Binding a VapC family toxin with a helical minibinder

The target is a VapC family toxin from a type II toxin-antitoxin system of Sphingomonadales.

Target sequence: MSRVFDASAVLALLNNEKGAGKAASLIAGSSLSAVKAIEVQQKLIDVGMEAVAAETMLASLGLHITPFDAQQASIAASLRPIARQHRLSLADCACIALSRALQLPALSGDQAWKQISKEAGFTFDNVRR

Starting sequence of the 80-residue binder: MKEERKKQLLRLFRAQMLVHRDYFNEAFGLNFTIKDIQNLSDEEIEKIAIEFAASPEDSEEALAEAKEFFREEMKELENE

Predicted structure:
Amino acid sequence: MSRVFDASAVLALLNNEKGAGKAASLIAGSSLSAVKAIEVQQKLIDVGMEAVAAETMLASLGLHITPFDAQQASIAASLRPIARQHRLSLADCACIALSRALQLPALSGDQAWKQISKEAGFTFDNVRR
Amino acid sequence: MKEERKKQLLRLFRAQMLVHRDYFNEAFGLNFTIKDIQNLSDEEIEKIAIEFAASPEDSEEALAEAKEFFREEMKELENE
Repeated sequence: MSRVFDASAVLALLNNEKGAGKAASLIAGSSLSAVKAIEVQQKLIDVGMEAVAAETMLASLGLHITPFDAQQASIAASLRPIARQHRLSLADCACIALSRALQLPALSGDQAWKQISKEAGFTFDNVRR
Repeated sequence: MKEERKKQLLRLFRAQMLVHRDYFNEAFGLNFTIKDIQNLSDEEIEKIAIEFAASPEDSEEALAEAKEFFREEMKELENE
């Protein structure tokens, strides 16, 4: 069943953290916002990986990296009141916007997303459960 | 350090086995569950990574890119 992956779900898989098995079982045919791909690659670079290697390693996971477009921008912008109240980053809003645009659950390890999911109009799937 | 770089490489390879479990089981005659892969030792992971890096180029496009990455990284570790 397809998901929209948050960076935390991708990193749980890459680091064999709690939830790695669930992430692995869901990743085929799933999507990642191009904006969240920045975050994943930067995390890999922070631990010493060269930029080209980080890009290659992410690409090897079989996620569809979805370009960020104007429809997603409008959805992400509409989240501003929720984003201010719950301190969602721009990248978080991009992920949620893709989840809404594709009508697929957002897979994340960030428990705060559970609280906001109904108001923000997306389904939260907890990678760690 | 060579040891830390190797540990990072093996962690990444474990992720490849988790994502492409059906491929690794079929191609290497294994019957690992996801839990099995999560619990493999670094030594066991390394043995499979060496076989994977040496195997033919008949894998999926995503696996072909991963194979080239691991082939290059394993080669660099031997030279360092």

The site on the target is mostly helical. L13, L14, I27, L44, M49, M57 and L61 provide a hydrophobic surface, accompanied by the polar N15, N16 and S60 and the small A20, G21 and A24. The binder lays helix 1 across this surface, while its helix 2 meets target N16 and G21 and its helix 4 meets target A53, M57 and S60.

All structures and effects on binding are computed rather than measured, with each outcome reflecting how a structure prediction model judges the interface. Every trial mutates the incumbent, the best design so far, and is compared with it.

1. Q38N+F69L shortens two binder side chains. Q38 in helix 2 hydrogen bonds to target N16, and F69 in helix 4 rests on target A53 and M57. The variant is predicted to bind worse. N38 only grazes target N16, L69 keeps the ring's partners, and binder L12 loses target M49. Reduced reach is a plausible cause, although the two effects cannot be separated.

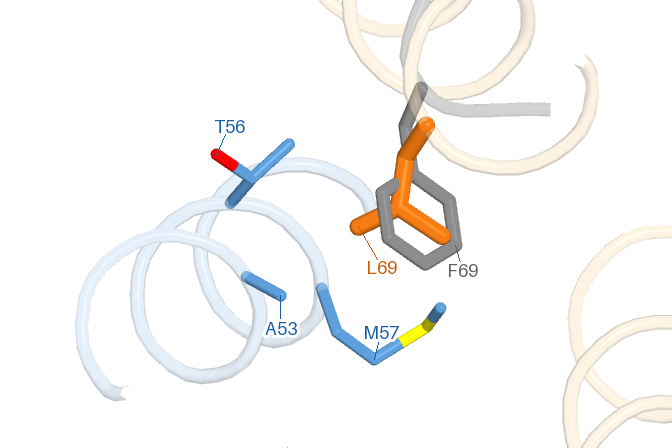
F69L is shown with the old side chain in gray, the new one in orange, and target A53, T56 and M57 in blue. The close-ups each come from a single predicted structure, whose polar contacts are dashed; only those that persist from model to model count as bonds in the text.

2. A15H puts an imidazole ring in helix 1, where the alanine methyl sits against target L13 and L14. This is predicted to diminish binding greatly, and no reliable bound arrangement emerges. The helix probably approaches the target too closely here to accommodate a ring.

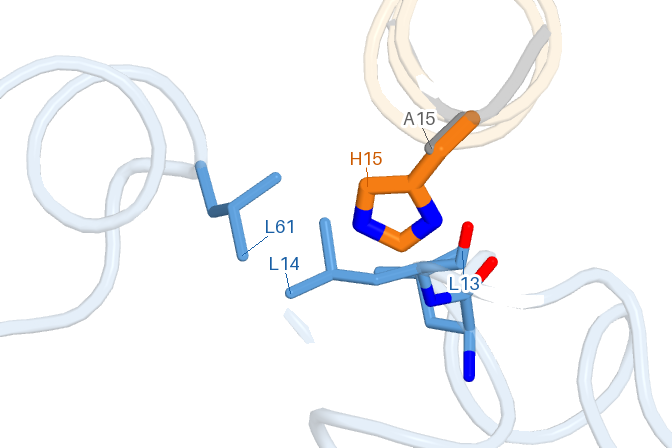
A15H, overlaid on the incumbent's pose, appears with target L13, L14 and L61.

3. R11L+Q38N replaces the helix 1 arginine that lies against target N15 and shortens the glutamine bonded to target N16. The result is expected to be a much weaker binder, and its placement is uncertain. Since Q38N permits a defined complex in trial 1, suspicion falls on leucine beside a polar patch, but R11L is not tested alone.

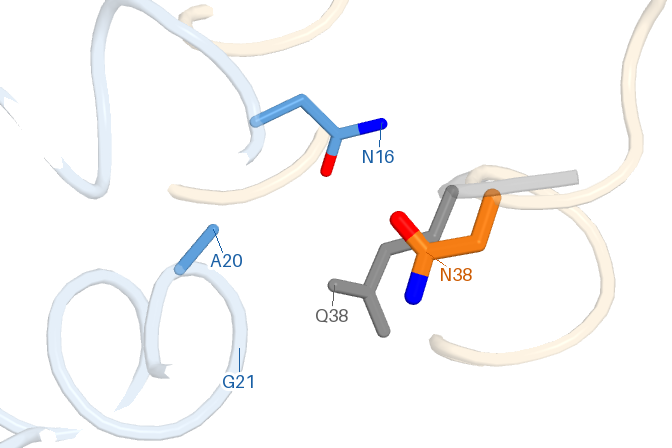
Q38N, overlaid on the incumbent's pose, appears with target N16, A20 and G21.

4. R11Q+A15L alters the helix 1 residues that touch target N15 and the target L13 and L14 pair, respectively. The design is predicted to bind far worse, with no dependable contacts to inspect. Leucine matches its hydrophobic neighbors chemically, so crowding at binder position 15 is a likelier fault. Losing the arginine may also contribute.

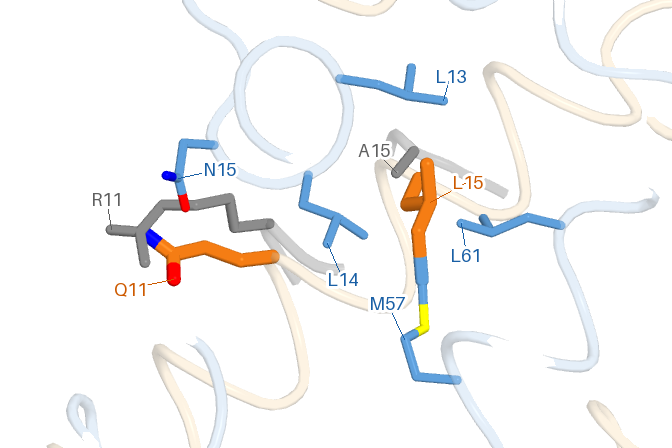
R11Q+A15L is shown with target L13, L14, N15, M57 and L61.

5. Q38E exchanges the helix 2 amide that hydrogen bonds to target N16 for a carboxylate of similar size. The mutation is predicted to boost binding and is carried forward in a new incumbent. E38 bonds instead to the backbone of target G21. That glycine lies near the start of a helix, where exposed backbone NH groups often welcome a negative charge, which may explain the gain.

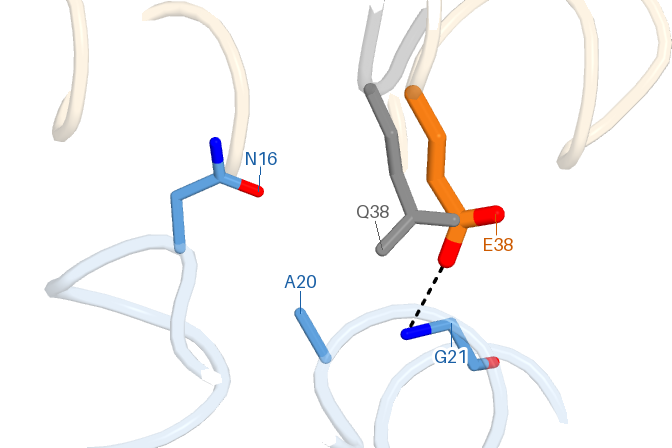
Q38E is shown beside target N16, A20 and G21.

6. A62D introduces a carboxylate in helix 4, where alanine rests on target S60. A weaker binder is expected. D62 makes only glancing contact with target A59, S60 and G62, so it probably gives up some hydration without finding a bonding partner in return.

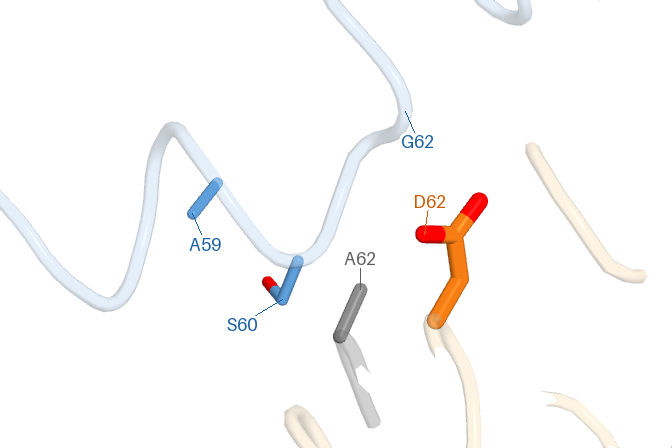
A62D is shown with target A59, S60 and G62.

7. L18V+V19I reshapes adjacent hydrophobic residues in helix 1. L18 touches target L13, while V19 nestles among target L13, I27 and L61. The pair is predicted to diminish binding sharply, and the binder cannot be placed with confidence. Both side chains remain nonpolar, which suggests that length and branching matter at one or both positions.

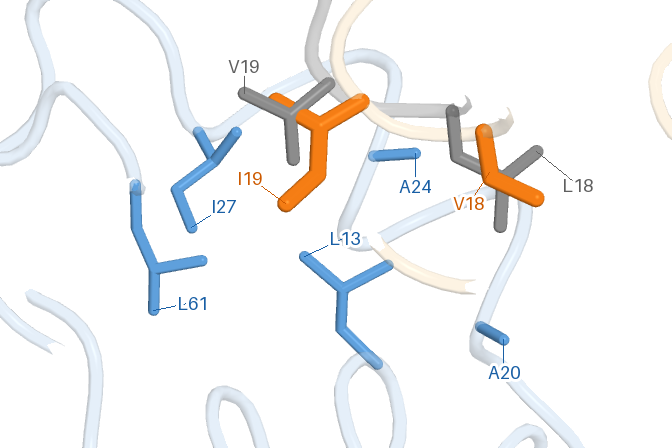
L18V+V19I appears with target L13, A20, A24, I27 and L61.

8. Q8F installs an aromatic ring early in helix 1, where glutamine only brushes target V47 and M49. The variant is predicted to bind worse. F8 packs against target L44, V47 and M49, binder V19 gains target A24, and binder E38 adds a backbone hydrogen bond with target N16. Binder F70, however, loses target M57. The ring may unsettle existing packing, but the contacts do not clearly explain the result.

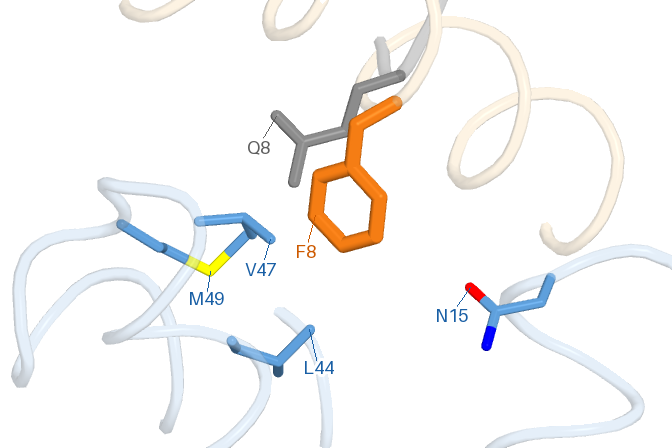
Q8F is shown with target N15, L44, V47 and M49.

9. H20F substitutes a nonpolar ring for the helix 1 histidine that hydrogen bonds to the backbone of target S60. It is predicted to diminish binding. F20 hardly reaches that serine, and although helix 1 gains contacts with target L14, A24 and M57, binder V19 loses target L61 and binder I34 loses target G21. This rearrangement may matter as much as the missing bond.

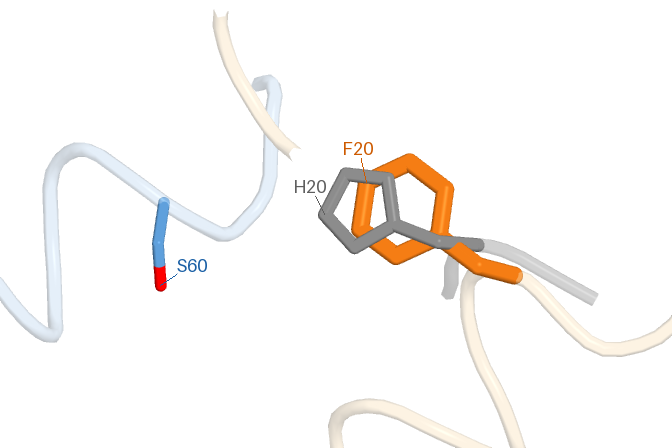
H20F is shown beside target S60.

10. L12F+V19E changes two helix 1 residues: L12, which in the incumbent touches target L14, M49 and M57, and V19, which touches target L13, I27 and L61. This is expected to be a far weaker binder, and no trustworthy complex is obtained. Forcing a glutamate among hydrophobic side chains is the likeliest cause, though the phenylalanine's share is unknown.

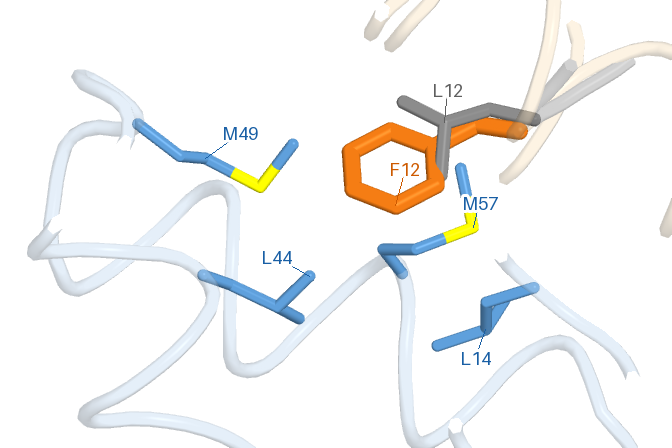
L12F appears with target L14, L44, M49 and M57.

11. H20S+F69V shrinks both the histidine bonded to the backbone of target S60 and the phenylalanine covering target A53 and M57. The design is predicted to bind much worse. S20 has no lasting partner, whereas V69 touches target A53, T56 and M57, and contacts form elsewhere with target N16, L44 and V47. These additions apparently cannot make up for the two rings, whose separate contributions are unresolved.

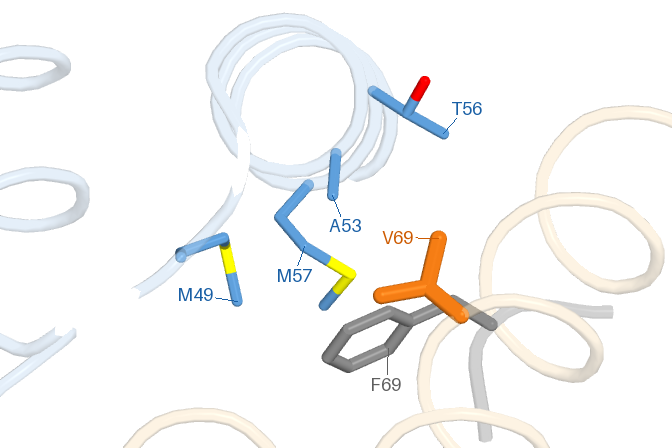
F69V is shown with target M49, A53, T56 and M57.

12. A62V enlarges the helix 4 alanine lying against target S60. Predicted binding is essentially unchanged, so the incumbent stays. V62 meets the same serine, suggesting that there is room for a modest nonpolar group but nothing further for it to grip.

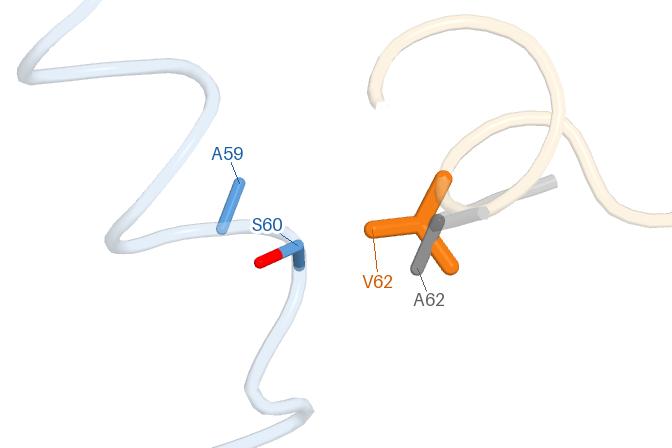
A62V is shown beside target A59 and S60.

13. V19A trims the helix 1 valine seated among target L13, I27 and L61. The mutation is predicted to diminish binding. A19 retains only target L61, and binder L12 loses target L14, although binder L18 gains target A24. Alanine probably leaves this hydrophobic recess underfilled.

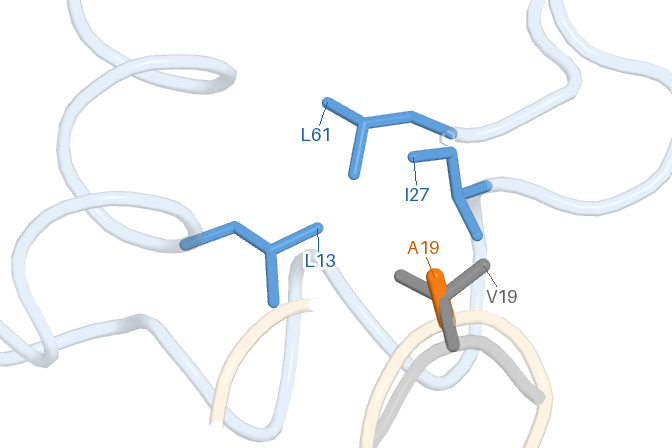
V19A appears with target L13, I27 and L61.

14. A15L, now alone, enlarges the helix 1 alanine facing target L13 and L14. The variant is predicted to bind far worse and has no well-defined position on the target. With histidine and leucine both so costly, the limit at binder position 15 appears to be size rather than polarity.

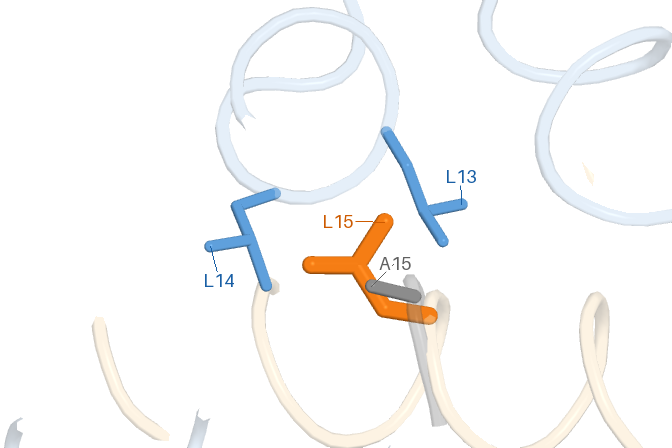
A15L is shown beside target L13 and L14.

15. L12Y places a phenol ring in helix 1, where leucine contacts target L14, M49 and M57. The design is expected to be a stronger binder and becomes the incumbent, carrying L12Y+Q38E. Y12 keeps those partners and reaches target L44. Binder Q8 also gains a hydrogen bond to target N15, and binder L18 meets target A20. The ring probably fills the hollow more fully, and methionines are good partners for aromatic groups.

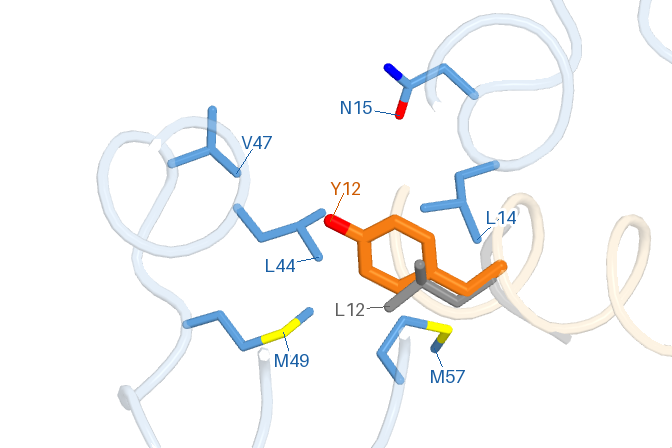
L12Y is shown among target L14, N15, L44, V47, M49 and M57.

16. Q16V+L18M replaces two helix 1 residues, a glutamine that hydrogen bonds to target S60 and a leucine that touches target L13 and A20. The combination is predicted to bind better, and both mutations join the incumbent. V16 merely skims target M57 and S60, and M18 keeps only target A20. Elsewhere, binder I34 gains target A24 and S25, and binder E68 gains target T56. The benefit may come from better seating of helices 2 and 4, and neither mutation can be credited alone.

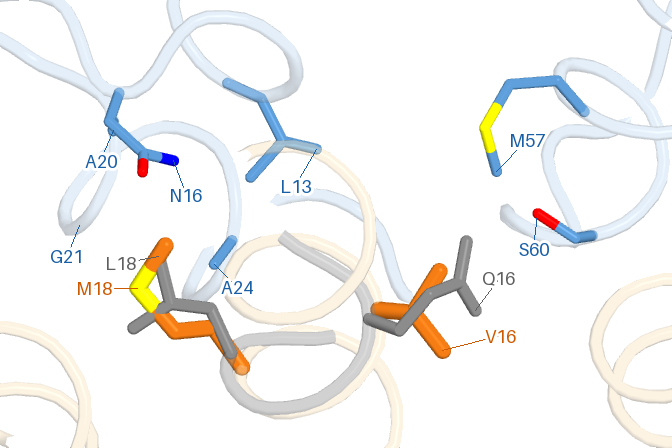
Q16V+L18M appears with target L13, N16, A20, G21, A24, M57 and S60.

17. V19A+A62D shortens the valine among target L13, I27 and L61 and puts a charge in place of the alanine on target S60. Together they are predicted to diminish binding. A19 keeps only faint contacts, while D62 lies against target S60 and G62. Despite some added packing elsewhere, binder Q8, R11 and R14 lose hydrogen bonds to the target N15 and N16 patch. Helix 1 seems to loosen, and each mutation is also unfavorable singly.

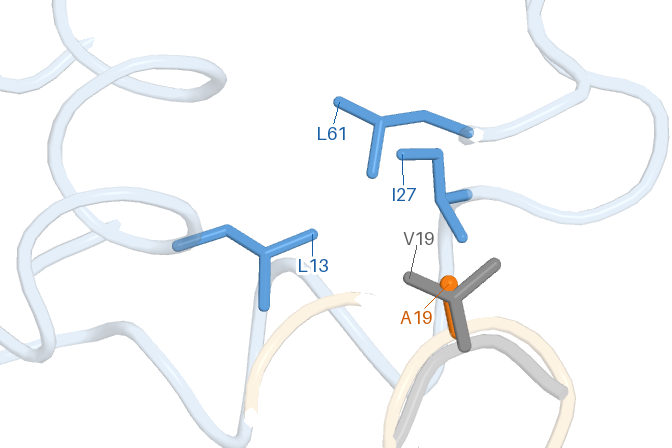
V19A is shown with target L13, I27 and L61.

18. Y12F+A62L removes the hydroxyl from the tyrosine touching target L14, L44, M49 and M57, and enlarges the alanine on target S60. A much weaker binder is expected. F12 now meets target M57 and L61, and L62 shifts to target G62. Binder Q8 loses its bond to target N15 and binder R11 loses target N16, though other contacts form. The hydroxyl may help orient the ring, or leucine may displace the binder; the trial cannot distinguish these.

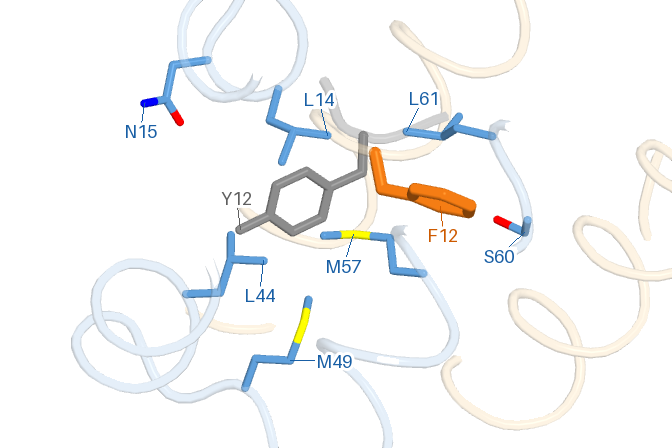
Y12F appears with target L14, N15, L44, M49, M57, S60 and L61.

19. H20Q+E65H changes the helix 1 histidine bonded to the backbone of target S60 and the helix 4 glutamate resting on target A59 and S60. The variant is predicted to bind about as well as the incumbent and is not retained. Q20 finds no consistent partner, while H65 keeps the glutamate's contacts. The hydrogen bond from binder H20 thus seems dispensable here, unless H65 offsets its loss.

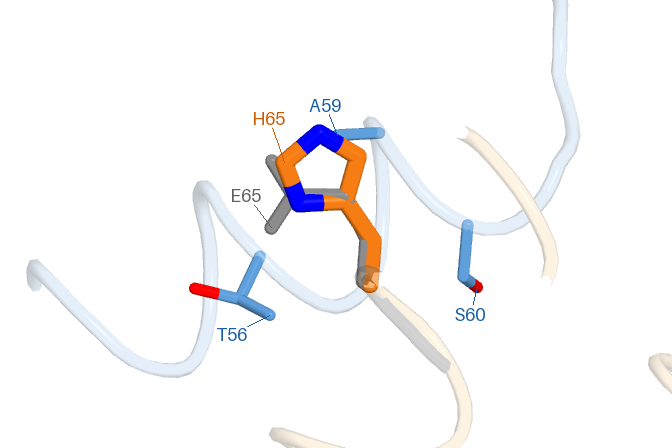
E65H is shown with target T56, A59 and S60.

The best design overall comes from trial 16 and carries L12Y+Q16V+L18M+Q38E. It is predicted to bind far better than the starting design, and its interface is modelled with confidence.

Final sequence: MKEERKKQLLRYFRAVMMVHRDYFNEAFGLNFTIKDIENLSDEEIEKIAIEFAASPEDSEEALAEAKEFFREEMKELENE

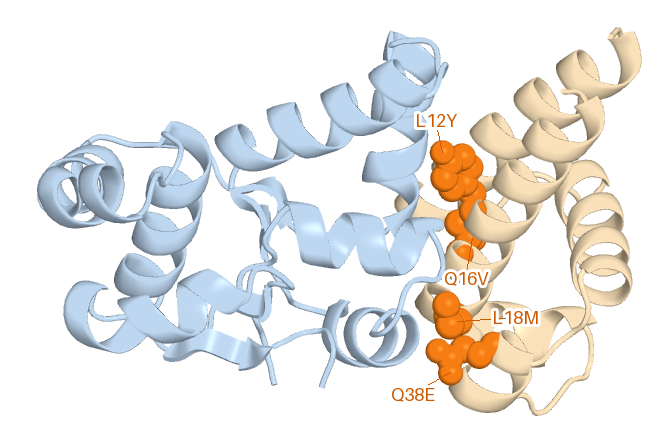
The whole final complex shows the target in pale blue, the binder in pale orange, and the side chains of L12Y+Q16V+L18M+Q38E as orange spheres.

The predictions favor a binder whose helix 1 closely fits the target's hydrophobic surface. That means tyrosine at position 12 against target L14, L44, M49 and M57, a small alanine at 15 against target L13 and L14, and valine at 19 among target L13, I27 and L61. Binder V16 and M18 are favored as a pair. The polar side chains of binder Q8, R11 and R14 suit target N15 and N16, and position 20 does well with histidine, or with glutamine when E65H accompanies it.

On the supporting helices, the predictions favor glutamate at binder position 38 for the backbone of target G21, with binder I34 packed nearby. They also favor keeping binder F69 and F70 over target M57, and a small nonpolar residue at binder position 62. They disfavor bulk at binder position 15, alanine at 19, aspartate at 62, and phenylalanine at 8 or 20. On the weaker evidence of paired mutations, they also discourage replacing binder R11, shrinking binder F69, or adding charge or bulk at 19.